The target was a PepSY domain-containing protein from Aquaspirillaceae.

Target sequence: MQRIALAAVLSIASLSAFAGQSCTDAPKNTWMTKEQITTQVKGMGYTIKKLDVEDNCYEVKGLDKDGKKVEAYFNPVDGKLVKTK

Starting antibody Fv, numbered sequentially along each chain: VH: EVQLLESGGGLVQPGGSLRLSCAASGFTVRNYSMSWVRQAPGKGLEWVSTISWSVDATYDAESVKGRFTISRDNSKNTLYLQMNSLRAEDTAVYYCAKNEIVETFTSYSEWFDPWGQGTLVTVSS VL: QSALTQPRSVSGSPGQSVTISCTGTRSDMGDGNFVSWYQQHPGKAPKVIIYDDSKRPSGVPDRFSGSKSGNTASLTISGLQAEDEADYYCSADAFFANLFGGGTKVTVL

Co-folded model of the target and the binder:
Amino acid sequence: MQRIALAAVLSIASLSAFAGQSCTDAPKNTWMTKEQITTQVKGMGYTIKKLDVEDNCYEVKGLDKDGKKVEAYFNPVDGKLVKTK
Amino acid sequence: EVQLLESGGGLVQPGGSLRLSCAASGFTVRNYSMSWVRQAPGKGLEWVSTISWSVDATYDAESVKGRFTISRDNSKNTLYLQMNSLRAEDTAVYYCAKNEIVETFTSYSEWFDPWGQGTLVTVSS
Amino acid sequence: QSALTQPRSVSGSPGQSVTISCTGTRSDMGDGNFVSWYQQHPGKAPKVIIYDDSKRPSGVPDRFSGSKSGNTASLTISGLQAEDEADYYCSADAFFANLFGGGTKVTVL
């Protein structure tokens, strides 16, 4: 019961950490692979410098199709652009 | 042959302004990111500013942000650095440089090649 | 106060090897922040000798080699020659900024 409560507290804290910035609630085993998202993002015209996982998003640091430096966040389930920073 | 030739350096008082020029030949400035890098007398290299190749996005070192403005005139194949509110610590040789890039599937790398020979800016009372 | 740390000087005799280190933070020198090296003779503009951590431009002798491990890059000059006496700068491509080391004077004894 305490291990379940601790796990629930950690899950709540994790969900709270994701609430403002999360791209998806879907579990990671439903996500596109890094290879798949890399191919799709490059197909949109991005040039990738770094690909990371941040707040249940694939975060890309790189160049957009115009050559401007961007930090772009993609939904890891469908690979759609969520936001740029 | 690719060449970069800086001009416009000189002596200026603190608080003054200068505009540096970098005339490029052997390539089209429009197609490349371009940078200014400076070197104070007897000191090391310091990156100043970069302008991207397409939408003229600019990136400045914190030491010059708000005071220096990189720009270019593609019809003249020329890069500029407008320097305002000059300070003694801005005294340096200013180099123009062309940014080179290499891409891989997962990343890219940028570096400076070639460099001009530099133009001296002296900020002194 | 350079963002990247290099030794102030190194020296070697002709034919020997010297190695110059270049160290920064993870955010400045970590994965995806590629390193280039520049040689500068007195009164001359810098010239790139290593890019993309370890690659040599055409015309740069193969006695120049670069590597990077963790947050430290290294330039090695093997078979040191008198003409290699110069200042050497590392640079890191840190995405929104380009960073330089403070420079290392190589002296050939």

All structures and binding outcomes here were predicted, and none was measured.

## Variant 1

Heavy serine 52 went to phenylalanine and light glycine 32 to asparagine. The serine had grazed target Gly67, and the glycine had made a backbone hydrogen bond to target Lys49. As modeled, the pair appeared to impair binding, so the starting design remained the incumbent. Heavy Phe52 met target Leu63 and light Asn32 met target Lys50, but the glycine's bond and others elsewhere disappeared. Either larger side chain may have displaced the loops.

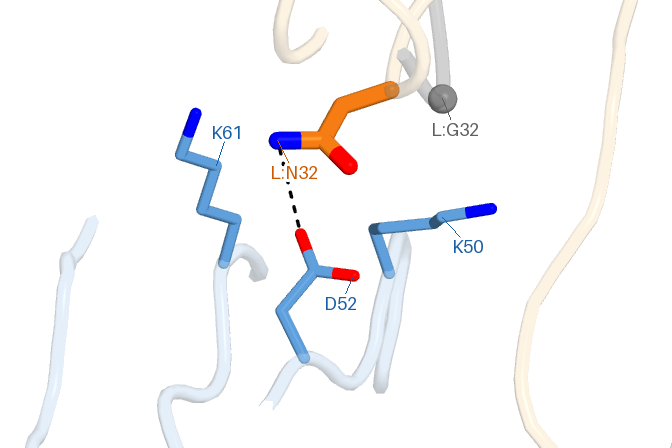
Light glycine 32 to asparagine, with the old binder overlaid on the new pose, the old residue gray, the new orange, and target Lys50, Asp52 and Lys61 blue. These views use one predicted model apiece and draw its polar contacts as dashes; the discussion ignores those that don't recur across predictions.

## Variant 2

Light aspartate 93, salt-bridged to target Lys49, went to valine. Of the two designs, the incumbent was by far the better predicted binder. The variant could not be placed reliably. Losing the charge pairing probably hurt, and valine's branched shape may have compounded it.

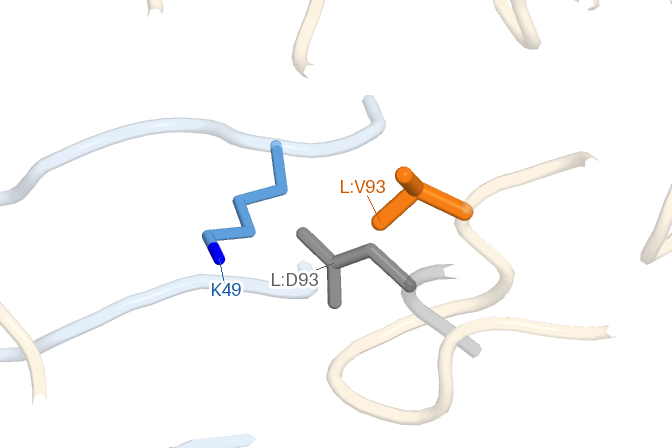
Light aspartate 93 to valine, with target Lys49.

## Variant 3

Heavy serine 107, hydrogen-bonded to the backbone of target Lys49, went to valine. The variant was expected to grip far more loosely than the incumbent. No dependable pose emerged. Valine lacks a hydroxyl and may have been too bulky so near the target strand.

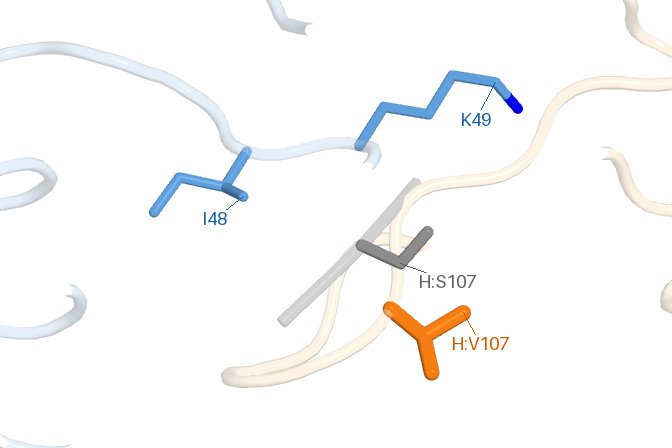
Heavy serine 107 to valine, with target Ile48 and Lys49.

## Variant 4

Heavy tryptophan 53 went to arginine and light phenylalanine 96 to tyrosine. The tryptophan had rested on target Gly67, the phenylalanine on target Lys69 and Glu71. The edits enhanced predicted affinity, and this variant became the incumbent.

Both new residues kept that packing. Light Tyr96 added a hydrogen bond to target Glu71, and heavy Tyr108 paired backbones with target Ile48, although hydrogen bonds to target Asp66 and Lys50 were lost. A hydroxyl meeting a carboxylate plausibly helped, but neither edit was tested alone.

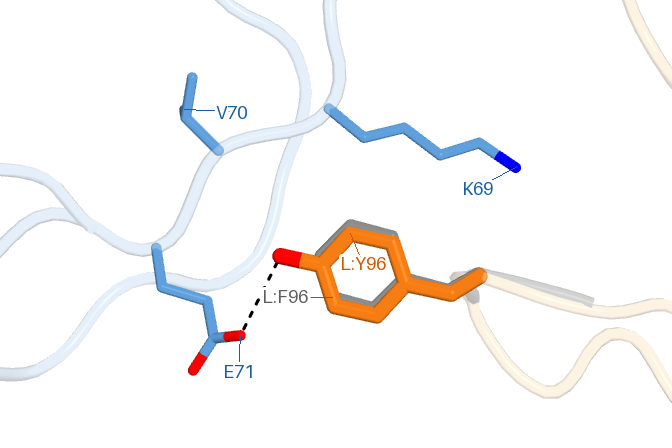
Light phenylalanine 96 to tyrosine, with target Lys69, Val70 and Glu71.

## Variant 5

Heavy arginine 53 went to asparagine and heavy tyrosine 108 to aspartate. The arginine had touched target Gly67, while the tyrosine had lain across target Thr47, Ile48, Lys49, Gly62 and Leu63. Bearing both edits, the binder was predicted to bind much less strongly. It had no credible pose. Losing the broadly packed ring seemed the likelier cause, though this variant could not separate the edits.

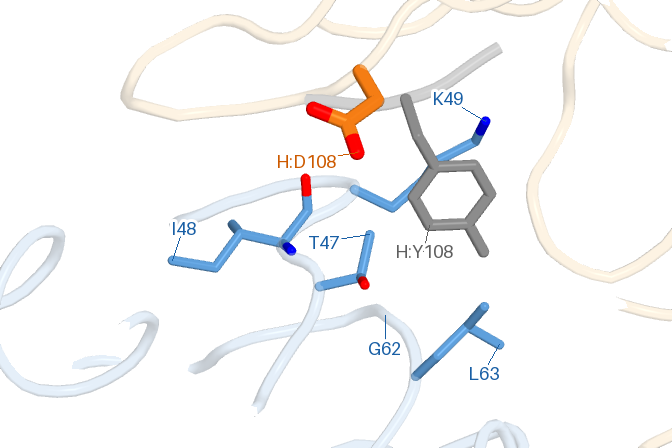
Heavy tyrosine 108 to aspartate, with target Thr47, Ile48, Lys49, Gly62 and Leu63.

## Variant 6

Heavy phenylalanine 105, which lay against Thr38, Thr39 and Lys42 of the target helix, went to tryptophan. The modeled edit appeared to leave binding essentially unaffected and was not kept. Tryptophan preserved the packing and a backbone hydrogen bond to target Lys42, while contacts elsewhere with target Gly67 and Ile48 lapsed. The helix apparently accepted either aromatic ring.

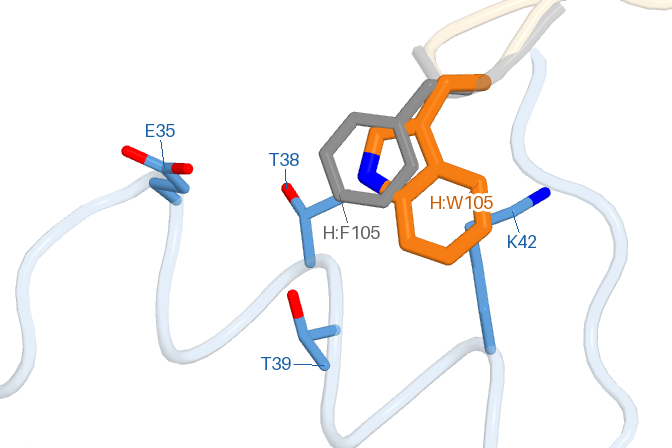
Heavy phenylalanine 105 to tryptophan, with target Glu35, Thr38, Thr39 and Lys42.

## Variant 7

Heavy tyrosine 108, spanning the target strands around Ile48 and Leu63, went to aspartate, this time alone. Between variant and incumbent, prediction strongly favored the incumbent. Again no reliable pose formed, so this edit sufficed without the change at heavy 53. A short, charged side chain presumably could not replace the ring's packing, even beside target Lys49.

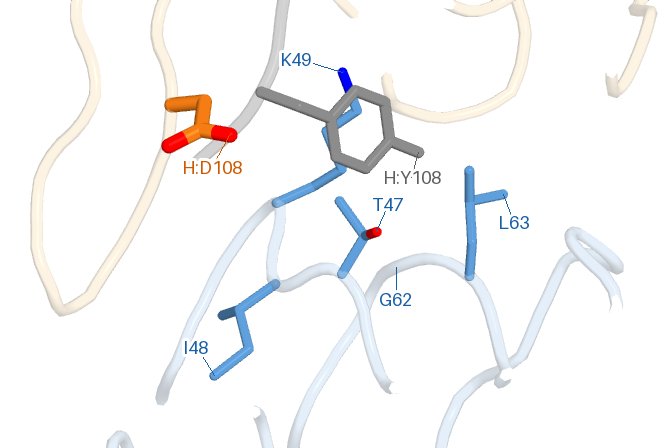
Heavy tyrosine 108 to aspartate, with target Thr47, Ile48, Lys49, Gly62 and Leu63.

## Variant 8

Heavy tyrosine 59 went to phenylalanine. It had leaned on target Lys69 and hydrogen-bonded to that residue's backbone. Once edited, the binder was expected to hold more loosely than the incumbent. The ring still packed but the bond was gone, suggesting that the hydroxyl mattered. Other contacts shifted too, and a new salt bridge from heavy Glu103 to target Lys42 did not compensate.

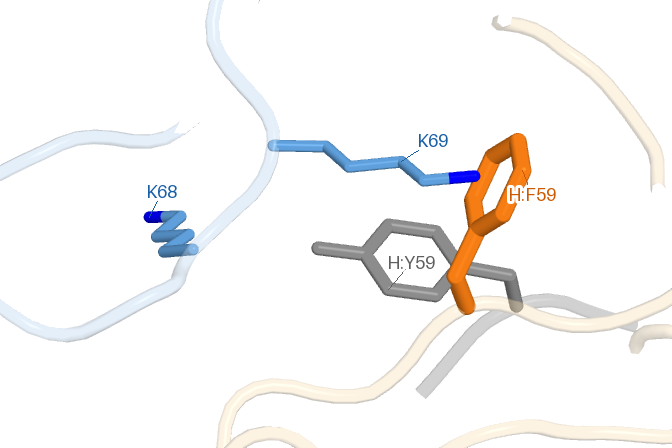
Heavy tyrosine 59 to phenylalanine, with target Lys68 and Lys69.

## Variant 9

Light phenylalanine 95, nestled against target Lys49, Lys61, Gly62 and Lys69, went to leucine. The edit was about neutral for computed affinity, and the incumbent stayed. Leucine traded target Lys49 for Glu71 and retained a backbone hydrogen bond to target Lys69, amid gains and losses elsewhere. Hydrophobic bulk seemed sufficient without a ring.

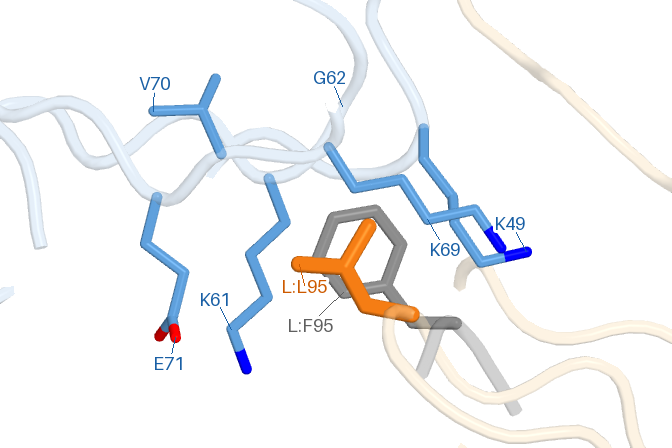
Light phenylalanine 95 to leucine, with target Lys49, Lys61, Gly62, Lys69 and Glu71.

## Variant 10

Heavy phenylalanine 105 went to lysine and light aspartate 93 to methionine. The ring had covered part of the target helix, and the aspartate had paired with target Lys49. With these edits, the binder was predicted to bind less strongly.

Heavy Lys105 and light Met93 made only backbone hydrogen bonds, to target Lys42 and Lys49 respectively. Lost helix packing, the lost salt bridge or both could have been responsible. A pose survived without that bridge, hinting that valine's earlier effect at light 93 involved more than charge.

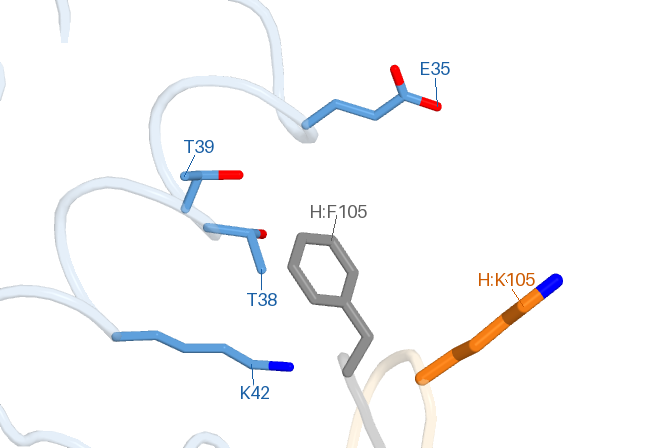
Heavy phenylalanine 105 to lysine, with target Glu35, Thr38, Thr39 and Lys42.

## Variant 11

Light glycine 32, with its backbone hydrogen bond to target Lys49, went to aspartate. In the model, binding appeared about unchanged, so glycine stayed. The bond persisted and heavy Glu103 gained a salt bridge to target Lys42. The new carboxylate formed none with the nearby target lysines, perhaps explaining the lack of benefit.

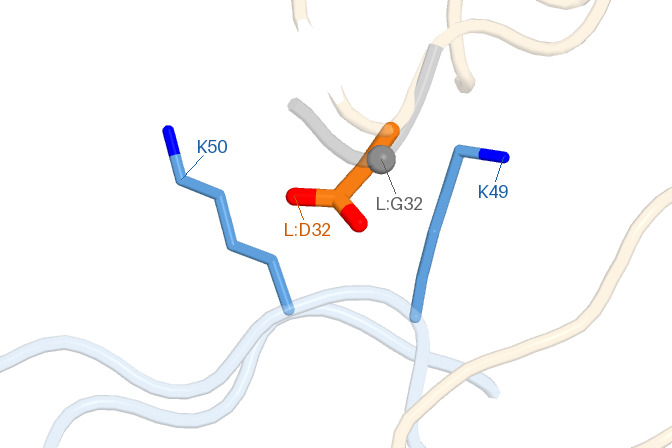
Light glycine 32 to aspartate, with target Lys49 and Lys50.

## Variant 12

Heavy serine 33, which had no consistent target contact, went to methionine. Of the two designs, the variant was the better predicted binder and became the incumbent.

Methionine reached target Lys69. Heavy Glu110 and Glu103 formed salt bridges with target Lys69 and Lys42 respectively, and light Asp93 added a backbone hydrogen bond to target Lys49, while heavy Ser107 lost its backbone pairing with target Ile48. The longer, nonpolar side chain may have filled a gap and steadied target Lys69 for charge pairing.

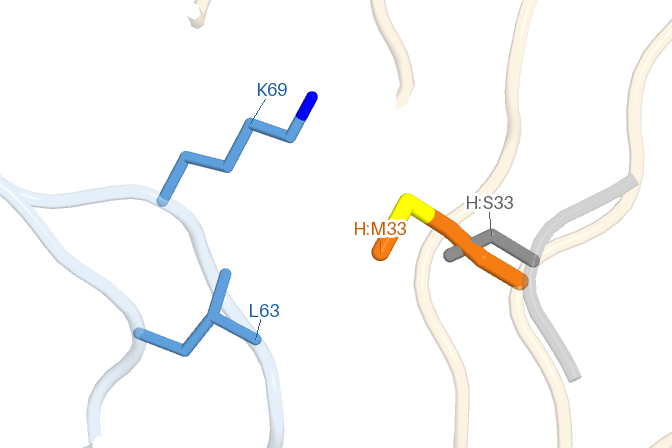
Heavy serine 33 to methionine, with target Leu63 and Lys69.

## Variant 13

Heavy threonine 106 went to leucine and heavy serine 107 to glycine. The threonine had skimmed target Ile48 and Lys49, and the serine had hydrogen-bonded to the latter's backbone. The expected grip was looser than the incumbent's. Both new residues only brushed the target. Losing the serine's bond, perhaps with added loop flexibility, was a plausible cause, although leucine could have contributed.

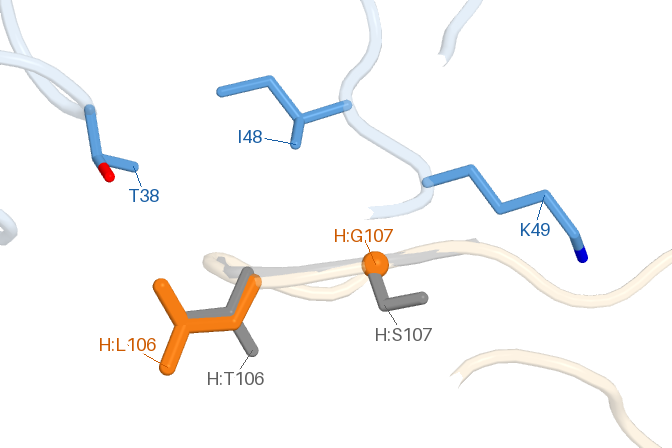
Heavy serine 107 to glycine and threonine 106 to leucine, with target Thr38, Ile48 and Lys49.

## Variant 14

Light phenylalanine 95 went to leucine again, now alongside heavy Met33. The ring had contacted target Lys49, Lys61, Gly62, Lys69 and Val70. The edit left predicted affinity about level and was not kept. Leucine made the same contacts as before, with some exchanged elsewhere, again suggesting tolerance for either hydrophobic side chain.

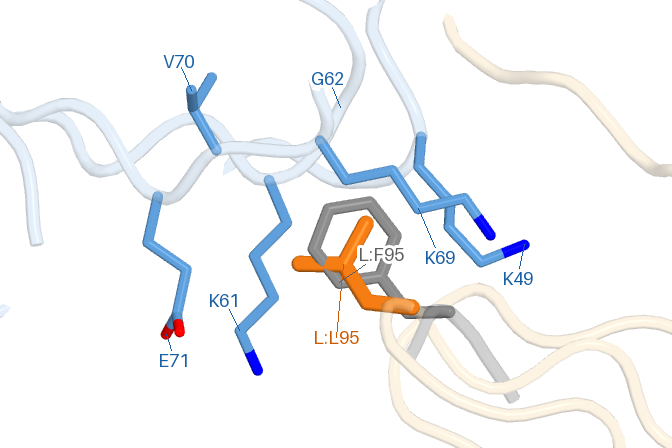
Light phenylalanine 95 to leucine, with target Lys49, Lys61, Gly62, Lys69, Val70 and Glu71.

## Variant 15

Heavy threonine 106, in marginal contact with target Ile48 and Lys49, went to tyrosine. Bearing this edit, the binder had about the same computed binding strength, so threonine stayed. Tyrosine settled against target Lys34 and Thr38. The contacts did not explain why this added packing brought no gain.

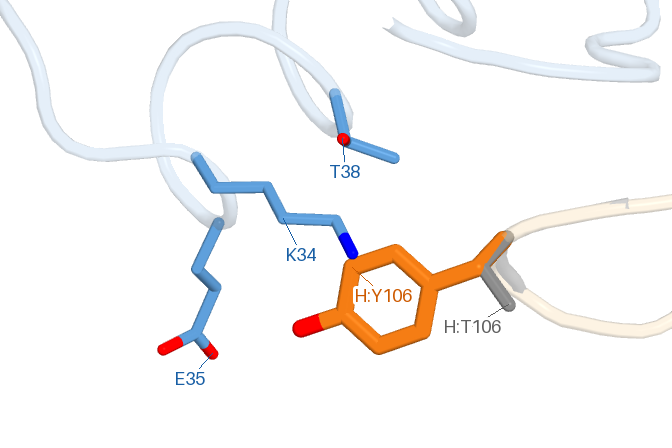
Heavy threonine 106 to tyrosine, with target Lys34, Glu35 and Thr38.

## Overall best design

Variant 12 finished as the best design, predicted to bind far better than the start. It carried heavy serine 33 to methionine, heavy tryptophan 53 to arginine and light phenylalanine 96 to tyrosine.

Final sequence: VH: EVQLLESGGGLVQPGGSLRLSCAASGFTVRNYMMSWVRQAPGKGLEWVSTISRSVDATYDAESVKGRFTISRDNSKNTLYLQMNSLRAEDTAVYYCAKNEIVETFTSYSEWFDPWGQGTLVTVSS VL: QSALTQPRSVSGSPGQSVTISCTGTRSDMGDGNFVSWYQQHPGKAPKVIIYDDSKRPSGVPDRFSGSKSGNTASLTISGLQAEDEADYYCSADAFYANLFGGGTKVTVL

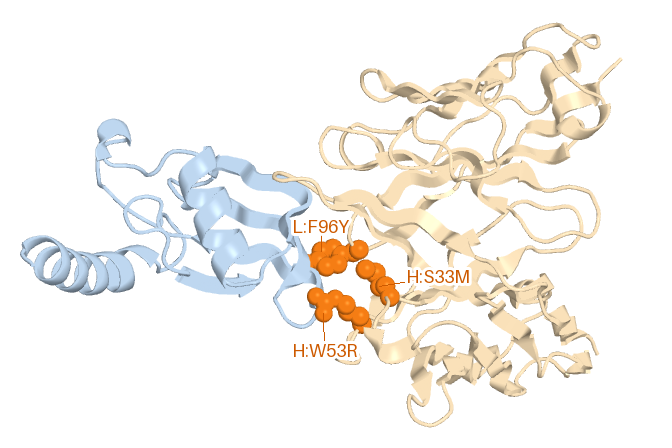
The final complex, with the target pale blue, the binder pale orange and side chains that differ from the start as orange spheres.

## What the predictions favored

The predictions favored surrounding target Lys49 and Lys69 with packing, an acidic partner and hydrogen bonds to their backbones. Around target Lys49, that meant a broad ring at heavy 108, a small hydroxyl side chain at heavy 107 and aspartate at light 93. Around target Lys69, it meant methionine at heavy 33, tyrosine at heavy 59, glutamate at heavy 110 and phenylalanine or leucine at light 95. Light Tyr96, bonded to target Glu71, and heavy Arg53 were favored as a pair. The target helix took phenylalanine or tryptophan at heavy 105.

Extra charge at light 32 or a ring at heavy 106 offered no predicted gain. The edits most strongly disfavored were aspartate at heavy 108 and valine at heavy 107 or light 93. The predictions also argued against removing the hydroxyl at heavy 59, and against the pairs heavy Phe52 with light Asn32, heavy Lys105 with light Met93, and heavy Leu106 with heavy Gly107.